User: A phenylalanine on one of the target's helices sits amid the site I'm looking at. The target is a putative acyl carrier protein from Terriglobia, and the binder is a nanobody.

Target sequence: MNTVNQEHILTDVLNLLKDLSRDWEYSGEITPDTLIFADLGFESIDAVILASFVQKHYGRPFPFPQLLAEIGQRDTKDLRISELVGFIHQHLNGAAAAGAHS

Starting nanobody: QVQLVESGGGSVQAGGSLRLSCAASGQTSSVDIYGWFRQAPGKEREGVAALEVETGFAYYADSVKGRFTVSLDNAKNTVYLQMNSLKPEDTALYYCAAIEVEILPDGSPSQQGYWGQGTQVTVSA

Here is the predicted structure of the unmutated complex.
């Protein structure tokens, strides 16, 4: 009951994005490999809106500033939906999973 | 309903600074995100900065990161955009936006946006 697996989280994220994309002219398929910025055309404010939806959906804060900082260091400054799902899963199911030691 | 009024625009030389203000009135307690957008002549409106009210989290377009800072004075319902190290390419009409976000009872997301009239920023070389 309290454990949320990645398949459930993926379904939640895809549903949030489908509802958001109804107001966009995006008609492509949204899959776990879809890039949030390049494929969906997100701007900075869209990322904040999505983060807000995720936090309201799960009822708790997430360390999105840390995620966005990590993305900014990549060669391609983007995030796959599957990576967002993994980030959410890690935060919901493991307080110590992101530790720098061990 | 939320009403937004921008002010503080003007002309400045490159390297200069300006601070924009956006006074919000009406049902401002329902606003989840304040944003700043800009539109240069002949270009699409682009997001510049966004601030989540509850957490204070702010996110910026790459083109302004490190130069612009968004902030909120919640007691005055006023959003600020501090613009430092201004460049000619920052010349645009700057808009404030207020965004309400909710998850409806059926689980679907919903958002509502409100926009100001804009304030002009002109940066000369």
């Amino acid at each position: 009951m309290n454990t949320v697996n990645q398949e459930h989280i993926l379904t939640d994220v895809l549903n949030l994005l489908k509802d958001l994309s109804r107001d966009w002219e995006y008609s492509g398929e949204i899959t776990p490999d879809t890039l949030i910025f390049a494929d969906l055309g997100f701007e900075s404010i869209d990322a904040v809106i999505l983060a807000s939806f995720v936090q309201k959906h799960y009822g708790r804060p997430f360390p999105f500033p840390q995620l966005l900082a990590e993305i900014g260091q990549r060669d391609t400054k983007d995030l796959r939906i599957s990576e967002l799902v993994g980030f959410i899963h890690q935060h919901l199911n493991g307080a110590a999973a992101a530790g720098a030691h061990s | 309903q939320v009403q937004l009024v921008e002010s503080g625009g003007g002309s400045v030389q490159a390297g200069g600074s300006l601070r924009l203000s956006c006074a919000a009135s009406g049902q401002t307690s329902s606003v989840d995100i304040y944003g700043w957008f800009r539109q240069a002549p002949g270009k699409e409106r682009e997001g510049v900065a966004a601030l989540e009210v509850e957490t204070g989290f702010a996110y910026y377009a790459d083109s302004v990161k490190g130069r612009f800072t968004v902030s909120l004075d919640n007691a005055k319902n006023t959003v600020y955009l501090q613009m430092n190290s201004l460049k000619p390419e920052d010349t645009a009409l700057y808009y404030c936006a207020a965004i309400e976000v909710e998850i409806l009872p059926d689980g679907s997301p919903s958002q509502q946006g409100y926009w100001g009239q804009g304030t002009q920023v002109t940066v000369s070389a």

How do they meet?

Expert: That residue, Phe53, lies against the nanobody's CDR3. The target's Ile45, Val48 and Ile49 continue the hydrophobic surface, with Asp19, Gln55 and Lys56 as polar neighbors. Structures and binding effects here are computed estimates, unchecked by experiment.

Numbering is sequential along each chain, with no antibody scheme. Edited residues are the nanobody's, and those they touch are the target's. Each variant is built on and compared with the template, the best design so far.

User: Asp32 in CDR1 forms a salt bridge with Lys56, and Pro109 in CDR3 rests on Leu16, Asp19 and Phe53. What do Asp32Glu and Pro109Leu do?

Expert: Predicted binding is much weaker, and no reliable complex emerges. Glutamate keeps the charge but lengthens its reach, while leucine adds bulk; either could disturb the fit.

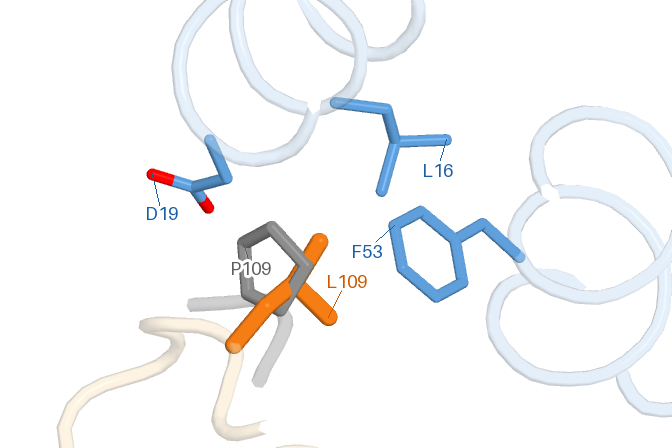
Pro109Leu beside the target's Leu16, Asp19 and Phe53, with the old side chain gray, the new one orange and target residues blue. Each close-up shows one of several predicted models, with close polar atoms joined by dashes; the discussion ignores those that don't recur across predictions.

User: Ile33 in CDR1 lies against Val48 and Ile49. How about Ile33Lys with Pro109Ile?

Expert: The pair makes predicted binding much weaker and leaves the placement uncertain. Burying a charge against two hydrophobic side chains is probably costly, though the isoleucine may contribute.

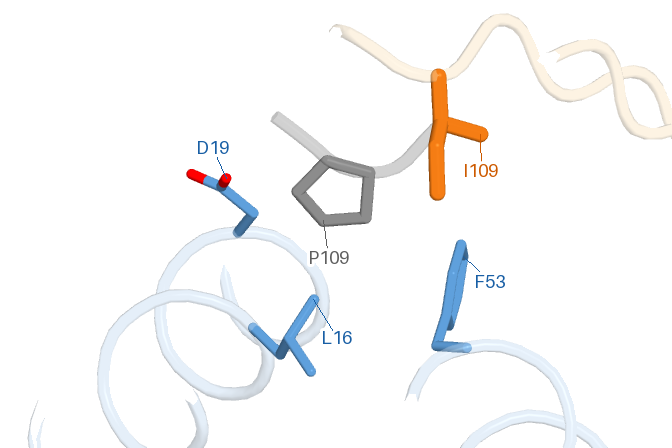
Pro109Ile, laid onto the earlier design's pose, near Leu16, Asp19 and Phe53.

User: And Pro109Val with Ser29Phe, at a CDR1 position without a consistent contact?

Expert: Predicted binding is weaker. Phe29 finds no steady partner either. Val109 keeps proline's contacts and adds a backbone hydrogen bond to Asp19, but the nanobody's Ile103 loses Phe53, suggesting that the loop shifts.

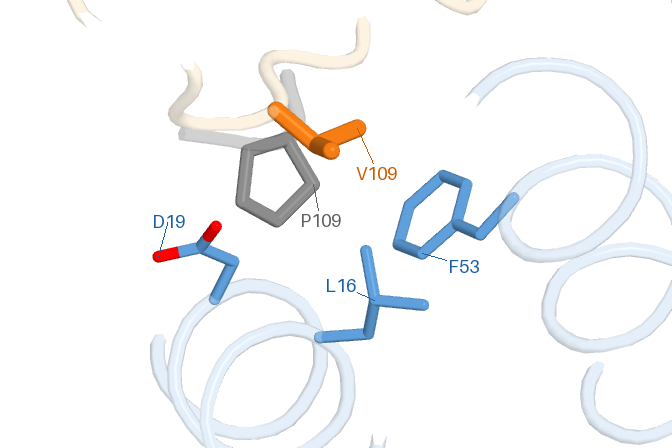
Pro109Val with Leu16, Asp19 and Phe53.

User: Ile103 in CDR3 leans on Phe53 and Lys56. What about Ile103Val plus Ile33Leu, over Val48 and Ile49?

Expert: These give weaker predicted binding, with no dependable pose. Both preserve hydrophobicity, so side-chain length or branching may matter.

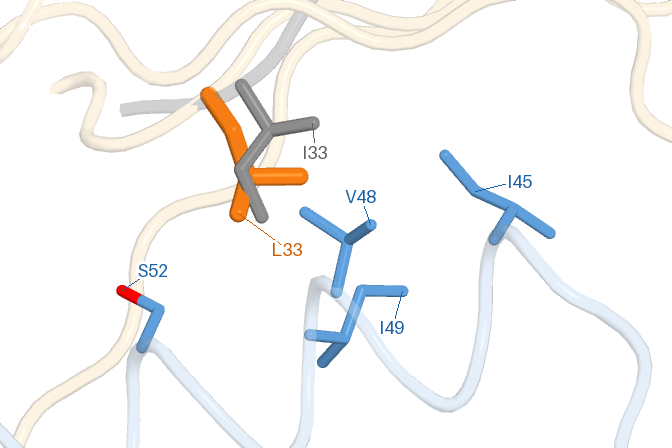
Ile33Leu among Ile45, Val48, Ile49 and Ser52.

User: Tyr59 in CDR2 covers Ser44, Ala47, Val48 and Leu68. Suppose Tyr59His joins Asp32Met, at the Lys56 salt bridge?

Expert: Predicted binding becomes much weaker, and the docking is unresolved. Methionine cannot form that bridge, a plausible cost, but histidine's share is unknown.

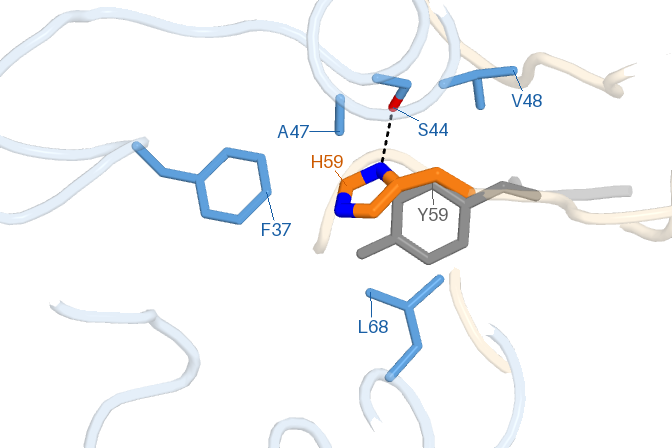
Tyr59His near the target's Phe37, Ser44, Ala47, Val48 and Leu68.

User: Val101 in CDR3 touches Phe53 and Lys56. What happens with Val101Trp and Pro109Met?

Expert: The variant has weaker predicted binding and no trustworthy pose. Two larger side chains around Phe53 may crowd it.

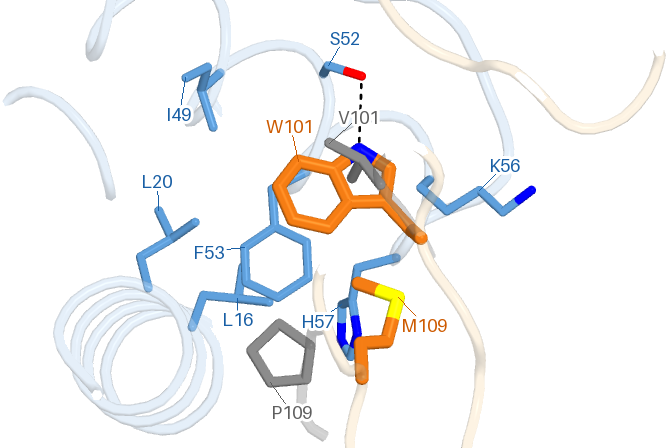
Val101Trp and Pro109Met around Leu16, Phe53 and Lys56.

User: Gly35 in CDR1 just grazes Ile45. How does Gly35Ser fare with Ile33Pro?

Expert: Predicted binding is much weaker, without a clear binding geometry. Proline restricts the backbone and serine needs room that glycine does not, so CDR1 may be distorted.

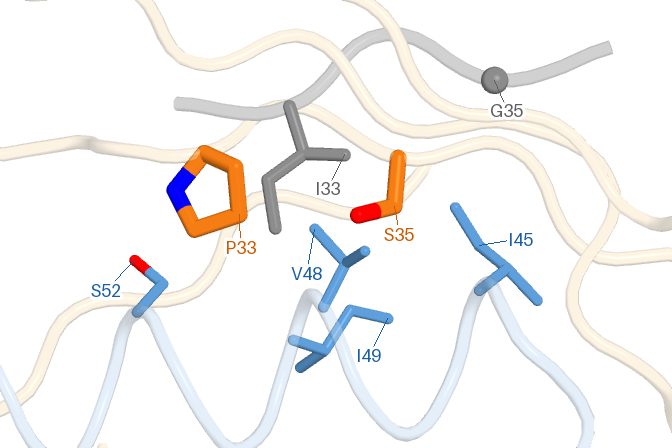
Ile33Pro and Gly35Ser with Ile45, Val48, Ile49 and Ser52.

User: What about Ile33Val, over Val48 and Ile49, with Pro109Gly, beside Leu16, Asp19 and Phe53?

Expert: Predicted binding is stronger, and this becomes the template. Val33 keeps both contacts, while Gly109 only brushes proline's partners and Asn15. Less bulk or a more flexible CDR3 may let the surfaces settle together, though neither edit can be credited alone.

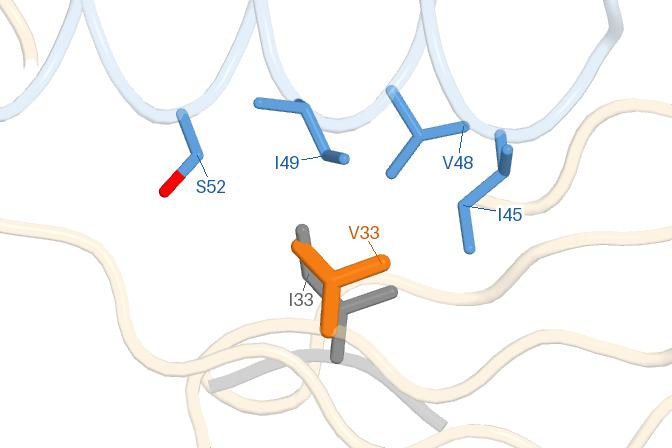
Ile33Val against Ile45, Val48, Ile49 and Ser52.

User: Asp32 now lies against Lys56 as well as pairing with its charge, and Gly35 still skims Ile45. What of Asp32Tyr with Gly35Pro?

Expert: Much weaker binding is predicted, with no settled pose. The salt bridge becomes impossible, and proline may strain the backbone.

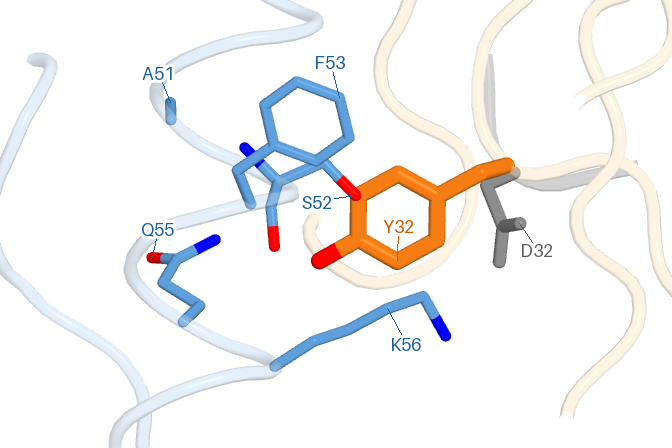
Asp32Tyr, laid onto the earlier design's pose, near Ser52, Gln55 and Lys56.

User: In CDR2, Phe57 contacts Val48, Ala51, Phe64, Pro65 and Leu68, while Tyr59 contacts the target's Phe37, Ser44, Ala47 and Leu68. What do Phe57Pro and Tyr59Trp do?

Expert: They make predicted binding weaker. Pro57 retains only Pro65, and Trp59 touches Ser44, Val48 and Leu68. The nanobody's Glu52 gains Val48, but its Gly47 loses a backbone hydrogen bond to Glu43 and its Ile99 leaves Ile45. Losing the broad phenyl contact is a likely cost.

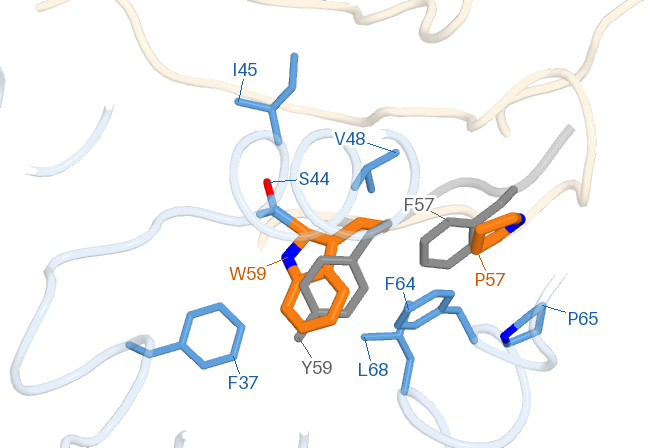
Tyr59Trp and Phe57Pro with Ser44, Val48, Phe64, Pro65 and Leu68.

User: And Tyr59Asn, replacing that same tyrosine, with Gly109Ala at the light contact near Asp19?

Expert: Predicted binding is about the same, so the template stays. Asn59 hydrogen-bonds to Ser44's backbone and touches Leu68. Ala109 meets Asp19 and Phe53, with a backbone hydrogen bond to Asp19. The nanobody's Gly47 loses its bond to Glu43, so gains and losses may cancel.

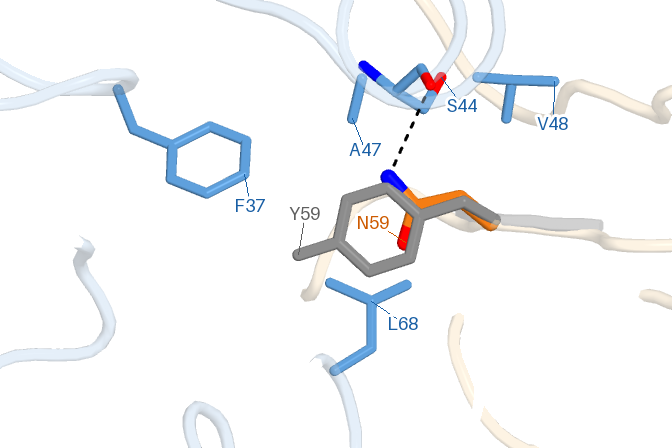
Tyr59Asn beside the target's Phe37, Ser44, Ala47, Val48 and Leu68.

User: Leu51 in CDR2 hardly reaches Val48, and Ser110 in CDR3 hardly reaches Phe53. What about Leu51Met and Ser110Pro?

Expert: Here predicted binding is weaker. Met51 stays marginal, Pro110 brushes Asp19 and Arg22, and the nanobody's Val101 gains a backbone hydrogen bond to Lys56. These contacts don't explain the decline.

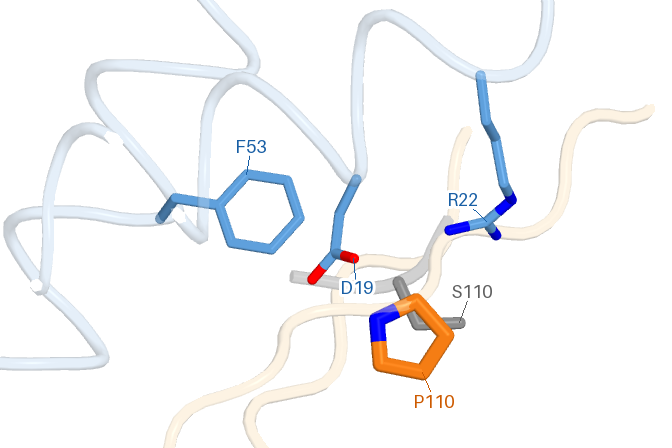
Ser110Pro near Asp19, Arg22 and Phe53.

User: Ala50 in CDR2 sits on Ile45 and Val48. How does Ala50His do with Val101Ser, by Phe53 and Lys56?

Expert: Predicted binding is much weaker, and the complex is poorly defined. Histidine may not fit where a methyl group sat, and serine offers Phe53 less nonpolar surface.

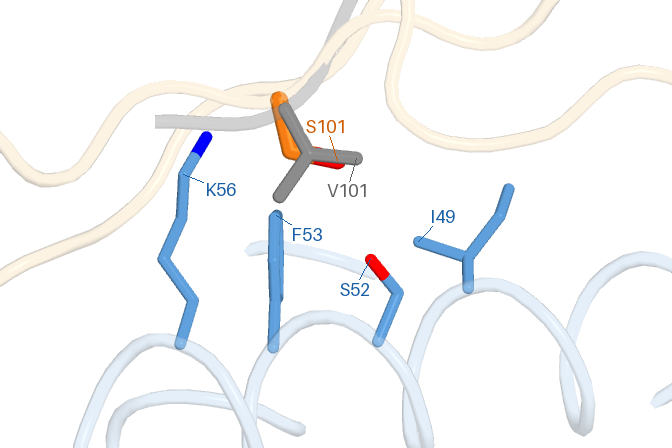
Val101Ser with Ile49, Ser52, Phe53 and Lys56.

User: Leu51 and Gly109 both make only glancing contact. What about Leu51Ile with Gly109Asn?

Expert: The result is weaker predicted binding. Ile51 still just grazes Val48, while Asn109 rests on Leu16, Asp19 and Phe53 and hydrogen-bonds to Asp19 through backbone and side chain. Added contacts don't guarantee a gain; loop strain or the cost of shedding water might offset them.

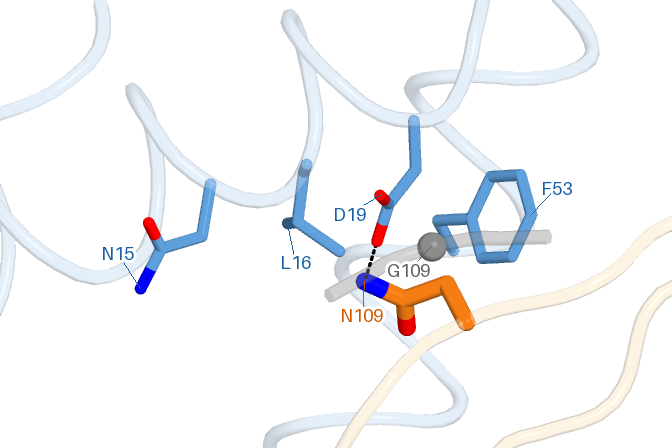
Gly109Asn among Asn15, Leu16, Asp19 and Phe53.

User: Take Tyr59Val, over Ser44, Ala47 and Leu68, with Val101Thr, against Phe53 and Lys56. What happens?

Expert: Predicted binding is stronger, making this the new template. Val59 sits on Ser44, Ala47 and Val48. Thr101 keeps Phe53 and hydrogen-bonds to Ser52 and, through backbone, to Lys56. The nanobody's Asp32 loses its packing against Lys56, though not the salt bridge. Threonine plausibly suits this partly polar spot by adding a hydroxyl to valine's shape, but Val59 may contribute too.

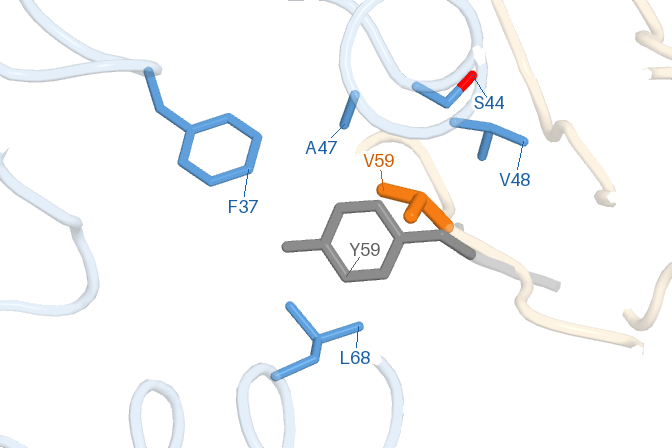
Tyr59Val with the target's Phe37, Ser44, Ala47, Val48 and Leu68.

User: Val33 touches Val48 and Ile49, and Gly109 skims Asp19 and its neighbors. What do Val33Ile and Gly109Ser do?

Expert: Predicted binding turns much weaker, with no reliable placement. Isoleucine was accommodated in the starting design, so serine or the changed surroundings may be responsible.

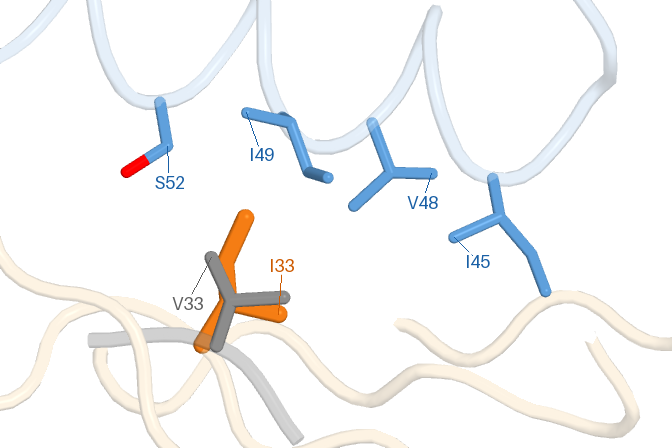
Val33Ile beside Ile45, Val48, Ile49 and Ser52.

User: Ser108 in CDR3 lightly touches Asn15 and Leu16. How about Ser108Lys with Gly109Arg next door?

Expert: They give much weaker predicted binding and an uncertain pose. Although Asp19 offers an opposite charge, two long cations may crowd the site or be repelled by the target's Lys18.

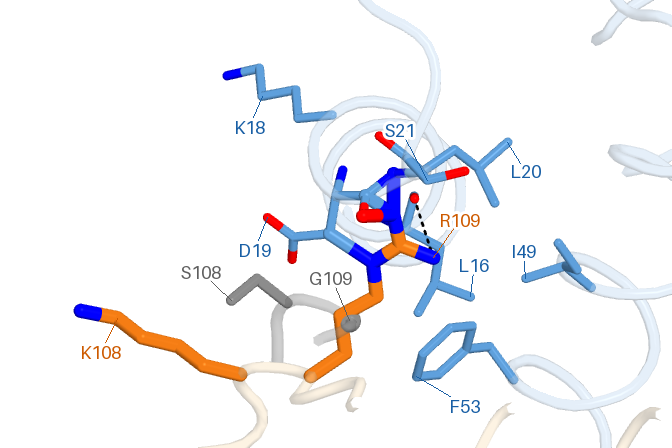
Gly109Arg and Ser108Lys near Leu16, Lys18, Asp19 and Phe53.

User: Ile103 now contacts Phe53, Lys56 and His57. What about Ile103Asn with Gly109Ser?

Expert: Again predicted binding is much weaker, and no convincing complex forms. Asparagine would replace hydrophobic cover on Phe53 with a polar amide, but Ser109 appears in both this setback and an earlier one, so the cause is ambiguous.

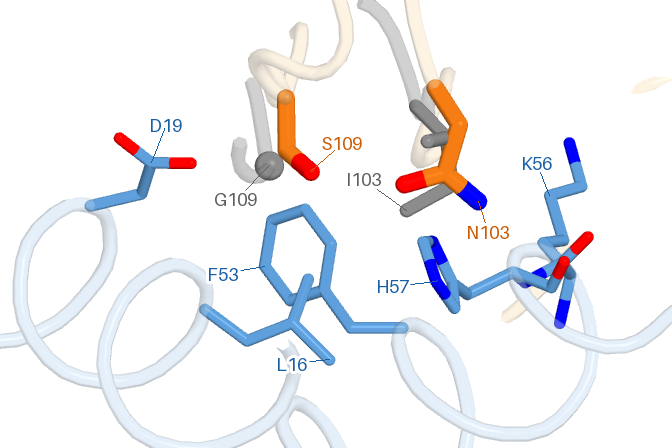
Ile103Asn and Gly109Ser with Leu16, Asp19, Phe53, Lys56 and His57.

User: Glu52 in CDR2 touches Val48 and Ser52 and hydrogen-bonds to Gln55. Gln111 in CDR3 hydrogen-bonds to Asp19. What do Glu52Leu and Gln111Tyr do?

Expert: Predicted binding is stronger, and both edits enter the template. Leu52 keeps Val48 and Ser52, while the nanobody's Glu54 takes over the bond to Gln55. Tyr111 lies on Leu20, Ile49 and Phe53 and hydrogen-bonds to Asp23. Both probably match hydrophobic surface better while polar partners stay satisfied; their separate shares are unknown.

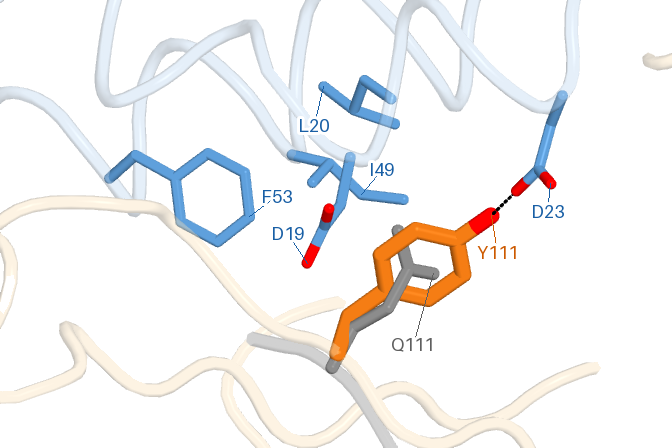
Gln111Tyr among Asp19, Leu20, Asp23, Ile49 and Phe53.

User: Which design comes out best overall?

Expert: That one, combining Ile33Val, Glu52Leu, Tyr59Val, Val101Thr, Pro109Gly and Gln111Tyr. Its predicted binding is much stronger than the starting design's, and its modeled interface is confident.

Final nanobody: QVQLVESGGGSVQAGGSLRLSCAASGQTSSVDVYGWFRQAPGKEREGVAALLVETGFAVYADSVKGRFTVSLDNAKNTVYLQMNSLKPEDTALYYCAAIETEILPDGSGSYQGYWGQGTQVTVSA

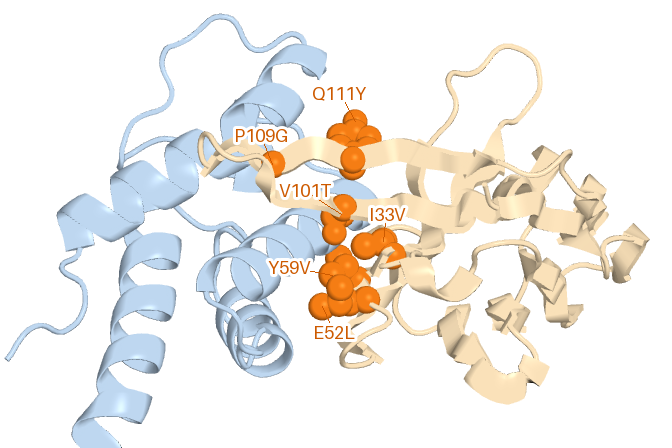
The whole final complex, with the target pale blue, the binder pale orange and side chains that differ from the start as orange spheres.

User: What does this target want from a binder?

Expert: The predictions favor compact hydrophobic side chains over the target's Ile45, Val48 and Ile49, supplied by the nanobody's Val33, Ala50, Leu52, Val59 and Ile99, with its framework Phe37 also on Ile45. The nanobody's Phe57 provides a broad aromatic contact with Phe64, Pro65 and Leu68. Around the target's Phe53, they favor hydrophobic Ile103 alongside Thr101 and Tyr111, which combine packing with hydrogen bonds.

At the rim, the nanobody's Asp32 and Asp106 form salt bridges with Lys56 and Lys18, its Glu54 bonds to Gln55, and its Gly47 backbone to Glu43.

The predictions favor glycine at nanobody position 109, with alanine apparently tolerated. They argue against bulk at 50 or 109, charge at 33, replacing Asp32 or Gly35, and proline at 33, 57 or 110. Since every variant pairs two edits, these preferences for individual positions remain inferences.